# Nanobody swaps against a DUF1330 protein

The surface this nanobody covers is a helical stretch of the target, the strands beside it and an adjoining loop. The target is a DUF1330 domain-containing protein from Roseobacteraceae, possibly just one domain of it.

Target sequence: MSVYVIACLTPDPEQMDAYQTYMATALPLLEKVGGKLSQHFPVGDVVVGEKPTEAIMVVEYPDIAAVHALFDSDEYQQLIPVRDRAFSTYSVSIVS

Starting nanobody (VHH): QVQLQESGGGLVQAGGSLRLSCTASGRTSRIFEVGWFRQAPGKEREFVATVLWLVSFTDYADSVKGRFTISRDNAKNTVYLQMNSLKPEDTAVYYCAASLGPASRREELYDYWGQGTQVTVSS

This is the structural model for those sequences.
Amino acid sequence: MSVYVIACLTPDPEQMDAYQTYMATALPLLEKVGGKLSQHFPVGDVVVGEKPTEAIMVVEYPDIAAVHALFDSDEYQQLIPVRDRAFSTYSVSIVS
Amino acid sequence: QVQLQESGGGLVQAGGSLRLSCTASGRTSRIFEVGWFRQAPGKEREFVATVLWLVSFTDYADSVKGRFTISRDNAKNTVYLQMNSLKPEDTAVYYCAASLGPASRREELYDYWGQGTQVTVSS
Repeated sequence: MSVYVIACLTPDPEQMDAYQTYMATALPLLEKVGGKLSQHFPVGDVVVGEKPTEAIMVVEYPDIAAVHALFDSDEYQQLIPVRDRAFSTYSVSIVS
Repeated sequence: QVQLQESGGGLVQAGGSLRLSCTASGRTSRIFEVGWFRQAPGKEREFVATVLWLVSFTDYADSVKGRFTISRDNAKNTVYLQMNSLKPEDTAVYYCAASLGPASRREELYDYWGQGTQVTVSS
């Protein structure tokens, strides 16, 4: 059963080299496990509370096992320092 | 500062094709997203397509999906809009726009704009 995952992220515009490296490496890994980027939403004006993030990306995976196969992989784990440079905030959550 | 220059507009018959180009100069390393918008006479400017600058994610307005393809060549700092199966309702000034963060279809989030290129589709 497919699942949806939300990535909440705030890119650092001074670190676009890190962003490029992260995305160029992570997106092929995501595709290998059957993930598919479905939507991206810039967060606009705040209606209530604090702005939670600058952007929300929605990814569809074939199942929960595929999500963990990506994020627990050695290849992904090696990207974490680059990810931490590329984004001032970054979180990934299963939402379905 | 980012400067954008469109080219490739012109007159074409219905069913024909055009390819628009948008070349970025200046501090292009900070571009996050590039979009195409269009404004027909007497109408508000509308979203056409967008691409993330450094990755291959794209999005399209429903009215152009399947007919238009956005792509990029980062070595040339250029984004393309391939327009196929053109219809008279595609007649508009087409604008390229760039954002330093995620912008998607929200034209108010694009900070840099080209001067536009006219596309005219005759029946």

Residues are numbered sequentially along each chain, not by an antibody scheme. All structures and binding effects here are computed, and experiments would be needed to confirm them.

At the start, binder F32 in CDR1 rests on the target's Y19, and E33 hydrogen-bonds to the target's H40. In CDR2, V55 meets target L27 and F57 lies along target S38, Q39 and H40. In CDR3, S104 and L109 both reach target P42. Every swap is made in the incumbent, the best binder so far, and judged against it.

## S104D

Does S104D improve binding to the target?

Prediction: No, it makes binding worse.

The CDR3 serine sits against the target's H40 and P42, whereas the aspartate variant has no reliable pose. A charge on so short a side chain may be hard to keep hydrated there. The starting design stays.

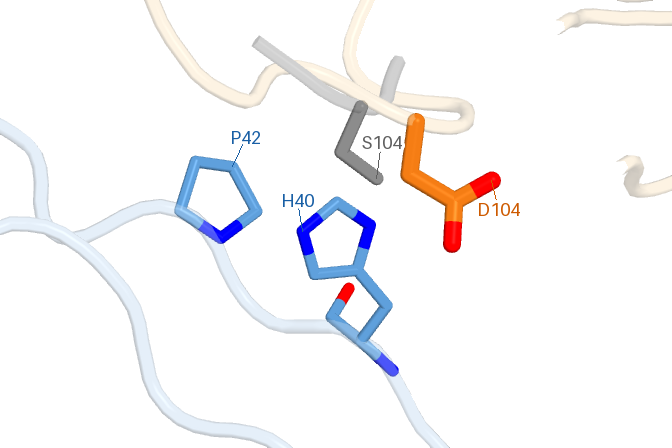
S104D beside target H40 and P42, with the old side chain gray, the new one orange and the target's residues blue. Throughout, dashed lines are the polar contacts of just the one model drawn; the text follows the consensus of the predictions, so the two can differ.

## R106V

How should the R106V variant rank against the incumbent in binding?

Prediction: About level with it.

This CDR3 arginine only grazes the target's P42 and G44, and valine grazes P42 alone. Binder S104 gains a hydrogen bond to the backbone of target H40, with no net benefit. The arginine seems to contribute little here, but the swap is not adopted.

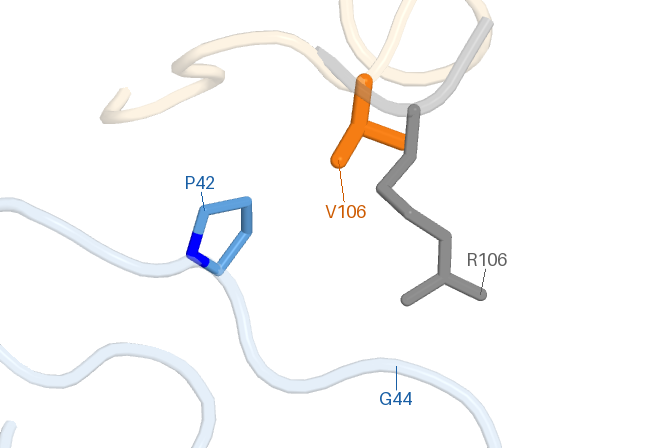
R106V with target P42 and G44.

## R30S/L54W

What is the binding outcome of R30S/L54W?

Prediction: An improvement.

Neither original residue has a steady hold on the target. Now the backbone of S30 in CDR1 hydrogen-bonds to target Q20, W54 in CDR2 lies on target A24 and L27, and binder S56 gains a hydrogen bond to target E31.

A broad indole ring suits a helix face where a small alanine leaves room beside a leucine, though this variant cannot divide the credit between its swaps. Both enter the incumbent.

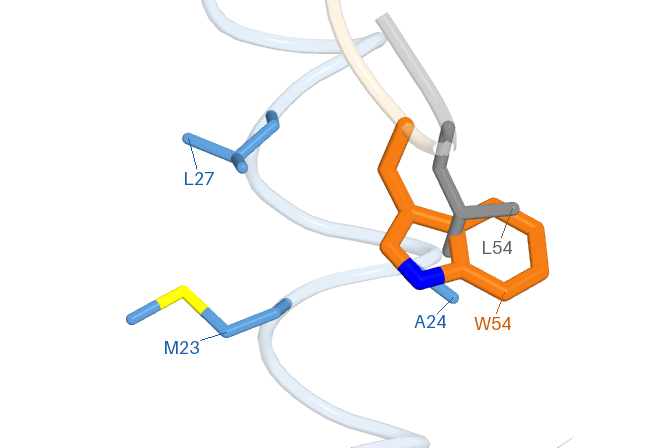
L54W with target M23, A24 and L27, the old binder laid onto the new pose.

## L52E

Does L52E reduce binding?

Prediction: Yes, it reduces it sharply.

L52 in CDR2 presses against the target's H40, and with glutamate no dependable pose emerges. A carboxylate can pair with histidine, but here it probably replaces needed nonpolar contact with a charge that is costly to bury. Leucine stays.

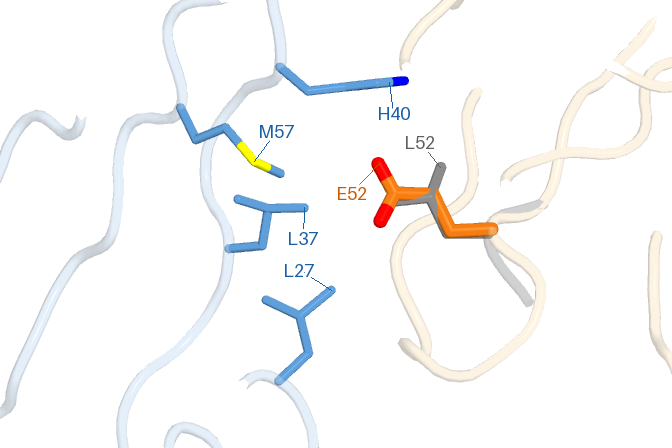
L52E near target L27, L37, H40 and M57, the variant laid onto the earlier design's pose.

## S29Y

Does S29Y strengthen binding?

Prediction: No, it makes binding far worse.

S29 in CDR1 only brushes the target's Q20, yet the tyrosine variant cannot be placed with confidence. So faint a contact does not explain the loss; the ring may crowd the helix or distort the binder's loop. Serine is retained.

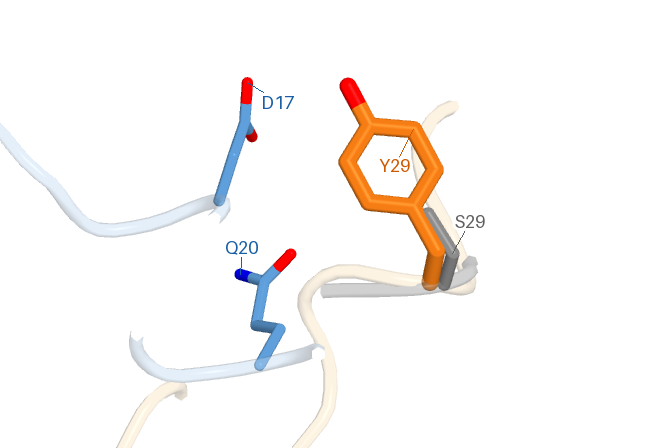
S29Y near target D17 and Q20, the variant laid onto the earlier design's pose.

## V55I

Where should V55I rank against the incumbent?

Prediction: Below it.

V55 in CDR2 nestles against the target's L27 and E31. Isoleucine has the same chemistry with one more carbon, but leaves the pose uncertain. That suggests a snug fit with little spare room, and valine remains.

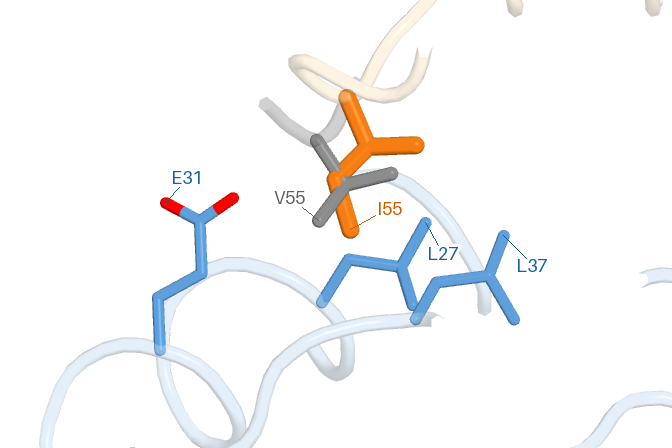
V55I with target L27, E31 and L37.

## R106L

What does R106L do to binding?

Prediction: It reduces it.

The arginine skims the target's loop at P42, V43 and G44. In the variant the nanobody docks differently, with L106 on the helix at target M23, A24 and L27. These contacts belong to another arrangement and do not add to the existing interface. Since valine was tolerated earlier, losing the charge is an unlikely explanation on its own. The swap is dropped.

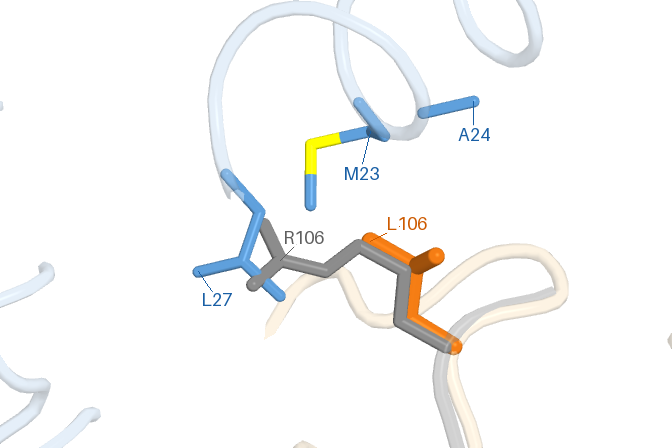
R106L with target M23, A24 and L27, the old binder laid onto the new pose.

## W54G

Does W54G weaken binding?

Prediction: Yes, it weakens it.

Glycine has no side chain to cover the target's A24 and L27, and the pose shifts. Binder F32 trades target M23 for M16, V55 trades target E31 for M23, and P102 picks up target P42. Binder S56 loses its backbone hydrogen bond to target E31. The tryptophan appears to hold its neighbours in place as well as making its own contacts, and it stays.

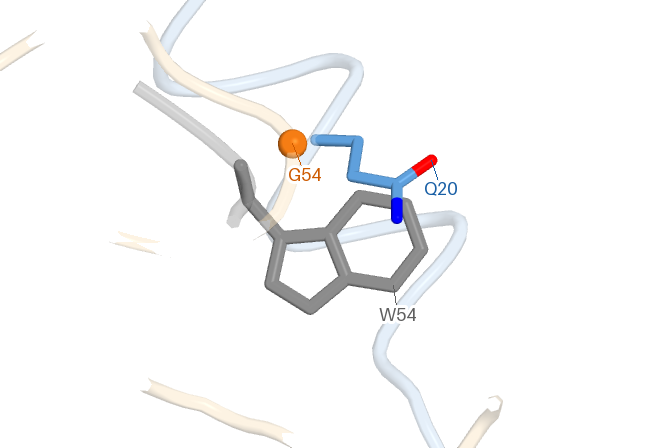
W54G with target Q20, the old binder laid onto the new pose.

## F32L

Does F32L improve binding?

Prediction: Yes.

In the incumbent, this CDR1 phenylalanine touches the target's Y19, M23 and L27. Leucine keeps Y19 and M23 and gives up L27, so added contact cannot explain the gain. A smaller, more flexible hydrophobic side chain may simply settle against the helix with less strain. F32L is carried forward.

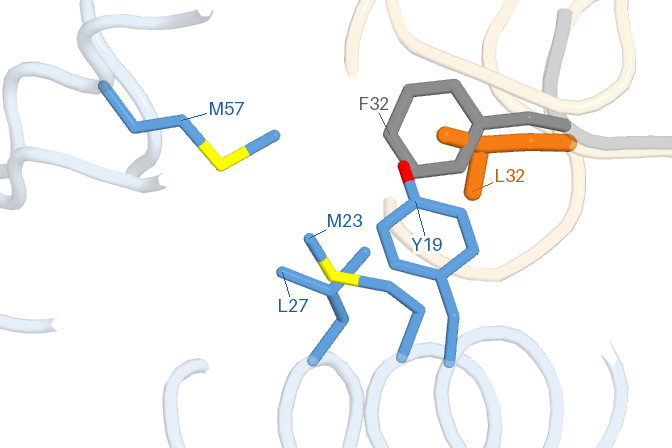
F32L with target Y19, M23, L27 and M57.

## L52N

How should L52N rank against the incumbent?

Prediction: Far below it.

Asparagine is close to leucine in size and carries no charge, yet the contact with target H40 gives way to an unresolved pose. Taken with L52E, this suggests that polarity itself is the problem at this position. L52 is kept.

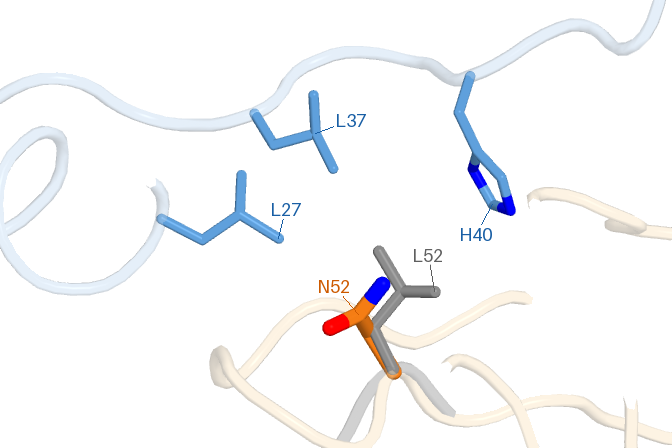
L52N near target L27, L37 and H40, the variant laid onto the earlier design's pose.

## W54V

What is the binding outcome of W54V?

Prediction: A reduction.

Valine still reaches the target's A24 but not L27. Binder P102 gains target Y19, while V55 and the backbone of S56 both lose target E31, as they did with glycine. A small hydrophobic group apparently cannot stand in for the ring, so W54 remains.

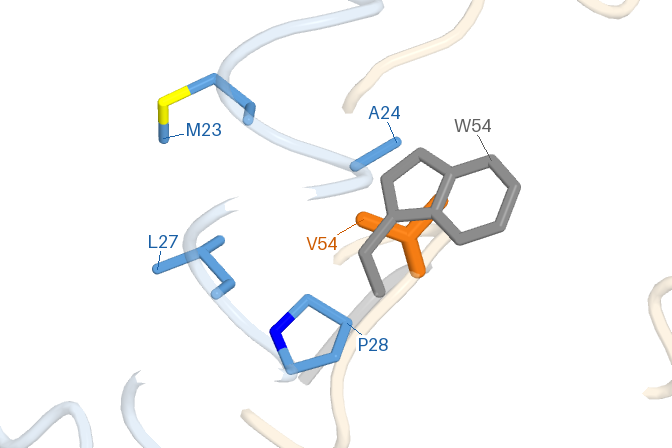
W54V with target M23, A24, L27 and P28.

## P102F

Does P102F reduce binding?

Prediction: No, it increases it greatly.

The CDR3 proline hovers near the target's Y19, H40, P42, A55 and M57 without engaging any of them firmly. Phenylalanine packs against target M23, H40 and M57, linking the helix to the strands. Flexible methionines mould well around an aromatic ring, which probably fills a hollow that proline left open. This variant becomes the incumbent.

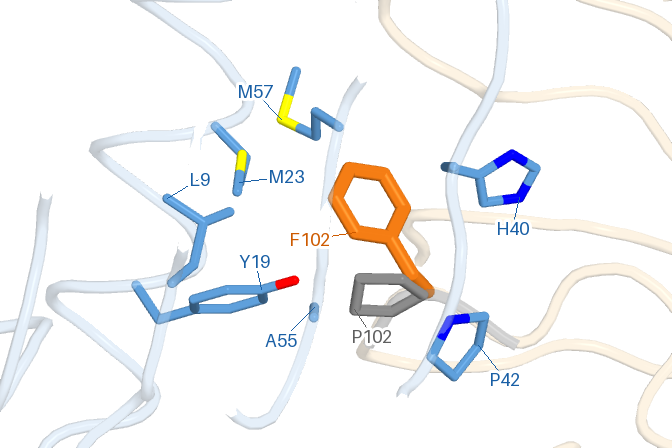
P102F among target L9, Y19, M23, H40, P42, A55 and M57.

## W54L

Does W54L improve binding?

Prediction: No, it makes binding much worse.

W54 now spans the target's A24, L27 and P28. Leucine, the starting residue, keeps the first two but misses P28. The indole's flat breadth seems to matter beyond its hydrophobicity. This reversal shows the predicted value of W54 by itself, at least in the present design, and the tryptophan stays.

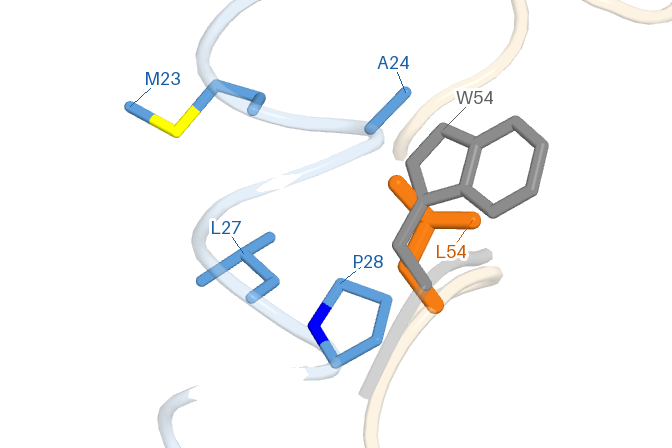
W54L with target M23, A24, L27 and P28.

## S30V

Where should S30V rank against the incumbent?

Prediction: Roughly level.

Binder S30 is by now only in glancing contact with the target's Q20, and valine leans on it more fully. Covering a polar, probably exposed glutamine with a nonpolar group seems to earn little. The incumbent keeps serine.

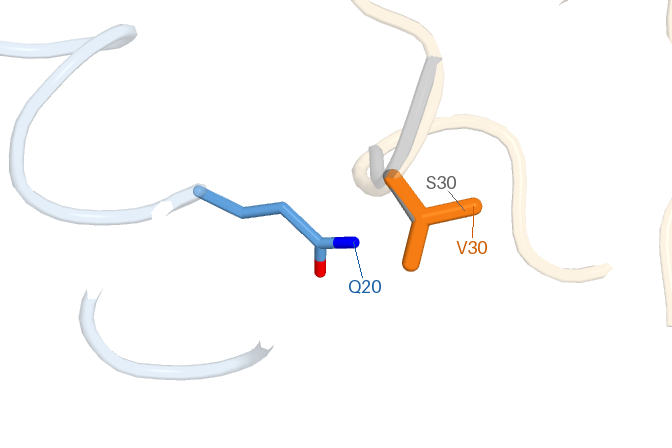
S30V with target Q20.

## S104Q

What does S104Q do to binding?

Prediction: No meaningful shift.

Glutamine preserves the serine's contacts with target H40 and P42 and adds a hydrogen bond to target Q39. Binder S30 also gains contact with target Q20, and V55 with target L37. A surface hydrogen bond often just replaces one to water, which may be why the additions bring nothing. Unlike aspartate, this neutral side chain is tolerated, though it is not adopted.

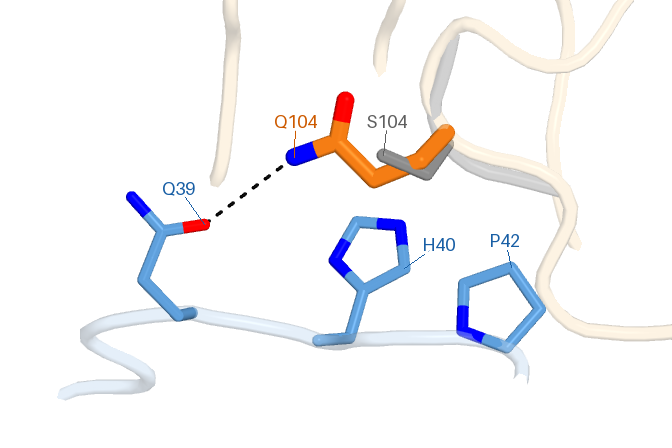
S104Q with target Q39, H40 and P42.

## L100D/S104T

Does L100D/S104T weaken binding?

Prediction: Yes, severely.

In CDR3, L100 lightly touches the target's M16, Y19 and Q20, while S104 lies on target H40 and P42. With both swaps, no convincing pose is found. Either a charge beside the helix or a branched side chain beside the strand could be responsible, and this variant cannot separate them. Neither is kept.

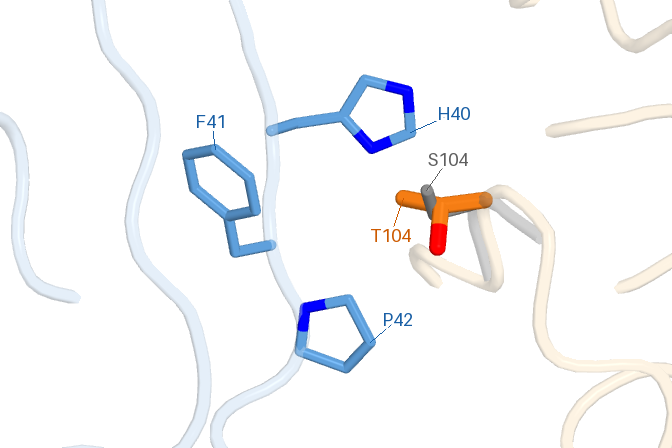
S104T with target H40, F41 and P42.

## F102W

Does F102W strengthen binding?

Prediction: No, it makes binding far worse.

Tryptophan retains the phenylalanine's contacts with target M23, H40 and M57 and adds target L37, P42 and A55. Binder S30 even gains a hydrogen bond to target Q20. The extra contacts do not account for the loss, but the larger ring may overfill a hollow that proline underfilled. F102 stays.

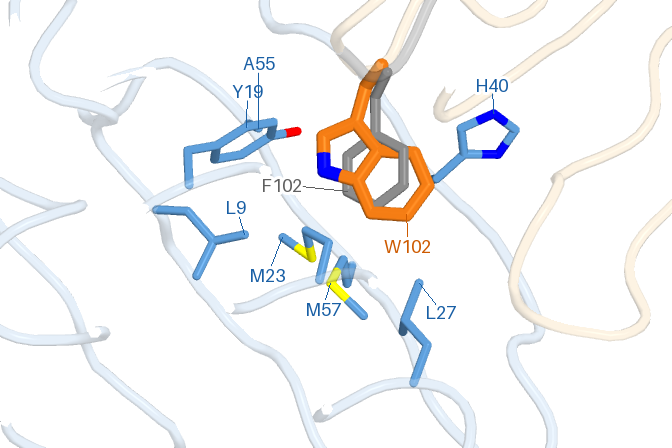
F102W among target L9, Y19, M23, L27, H40, A55 and M57.

## R106M

How should R106M rank against the incumbent?

Prediction: Level with it.

Here the arginine hydrogen-bonds to the backbone of target P42, and methionine replaces that bond with nonpolar contact on the same proline. The exchange looks even, as might be expected at the rim of an interface. Why leucine fared worse than valine or methionine remains unclear. R106 is retained.

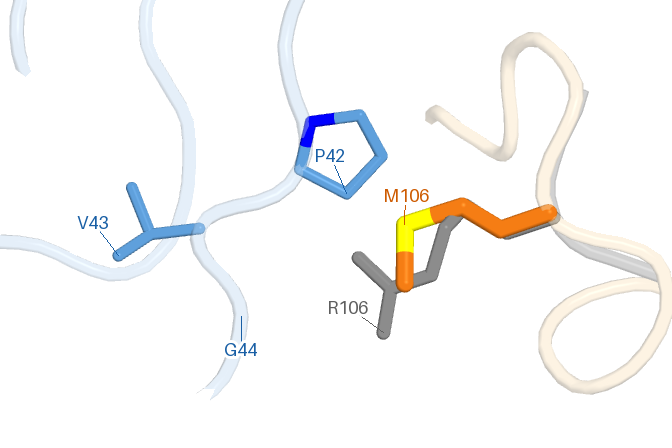
R106M with target P42, V43 and G44.

## W54T/S104L

What is the binding outcome of W54T/S104L?

Prediction: A large reduction.

The incumbent's W54 covers target A24, L27 and P28, and its S104 meets target H40 and P42. The double variant has no trustworthy pose. Losing the indole is a likely cause, given the other swaps at 54, but S104L is never tested alone and may contribute. Both are discarded.

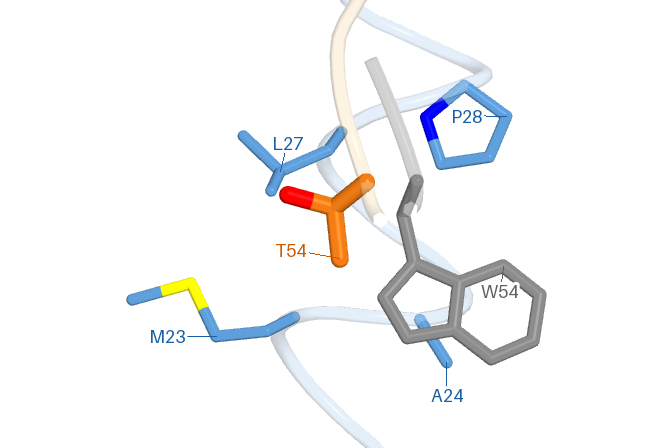
W54T near target M23, A24, L27 and P28, the variant laid onto the earlier design's pose.

## The resulting design

The best design overall carries R30S/F32L/L54W/P102F. It is predicted to bind far better than the start, with moderate confidence in its modelled interface.

Final sequence: QVQLQESGGGLVQAGGSLRLSCTASGRTSSILEVGWFRQAPGKEREFVATVLWWVSFTDYADSVKGRFTISRDNAKNTVYLQMNSLKPEDTAVYYCAASLGFASRREELYDYWGQGTQVTVSS

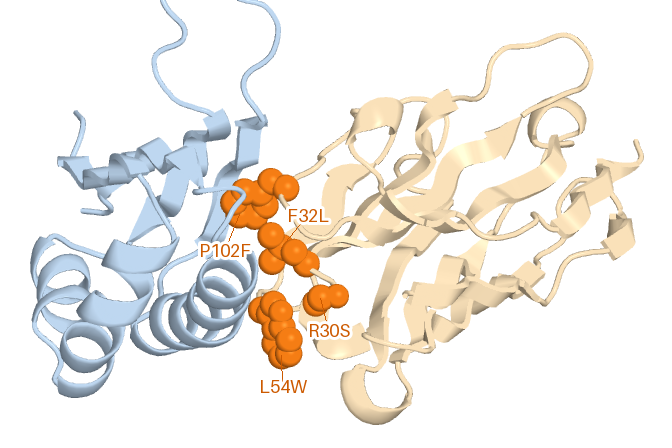
The whole final complex, target pale blue and binder pale orange, with side chains that differ from the start as orange spheres.

## What this target wants from a binder

The predictions favor hydrophobic side chains sized to each site. Two aromatics stand out: tryptophan at binder 54, spread over the target's A24, L27 and P28, and phenylalanine at 102, set among the target's M23, H40 and M57. Around them, the models prefer leucine at 32 against target Y19, leucine at 52 against target H40, and valine at 55 against target L27 and E31.

Binder E33 and S56 supply hydrogen bonds to target H40 and E31, while F57 and L109 cover the strand at target L37, S38, H40 and P42. None of these four binder positions is varied, so their preferences are untested.

There is some latitude at the edges, with serine or valine at binder 30, serine or glutamine at 104, and arginine, valine or methionine at 106. The predictions argue against polar residues at 52, smaller ones at 54, tyrosine at 29, isoleucine at 55, tryptophan at 102, aspartate at 104 and leucine at 106. On this surface they favor a close fit over simply adding contacts.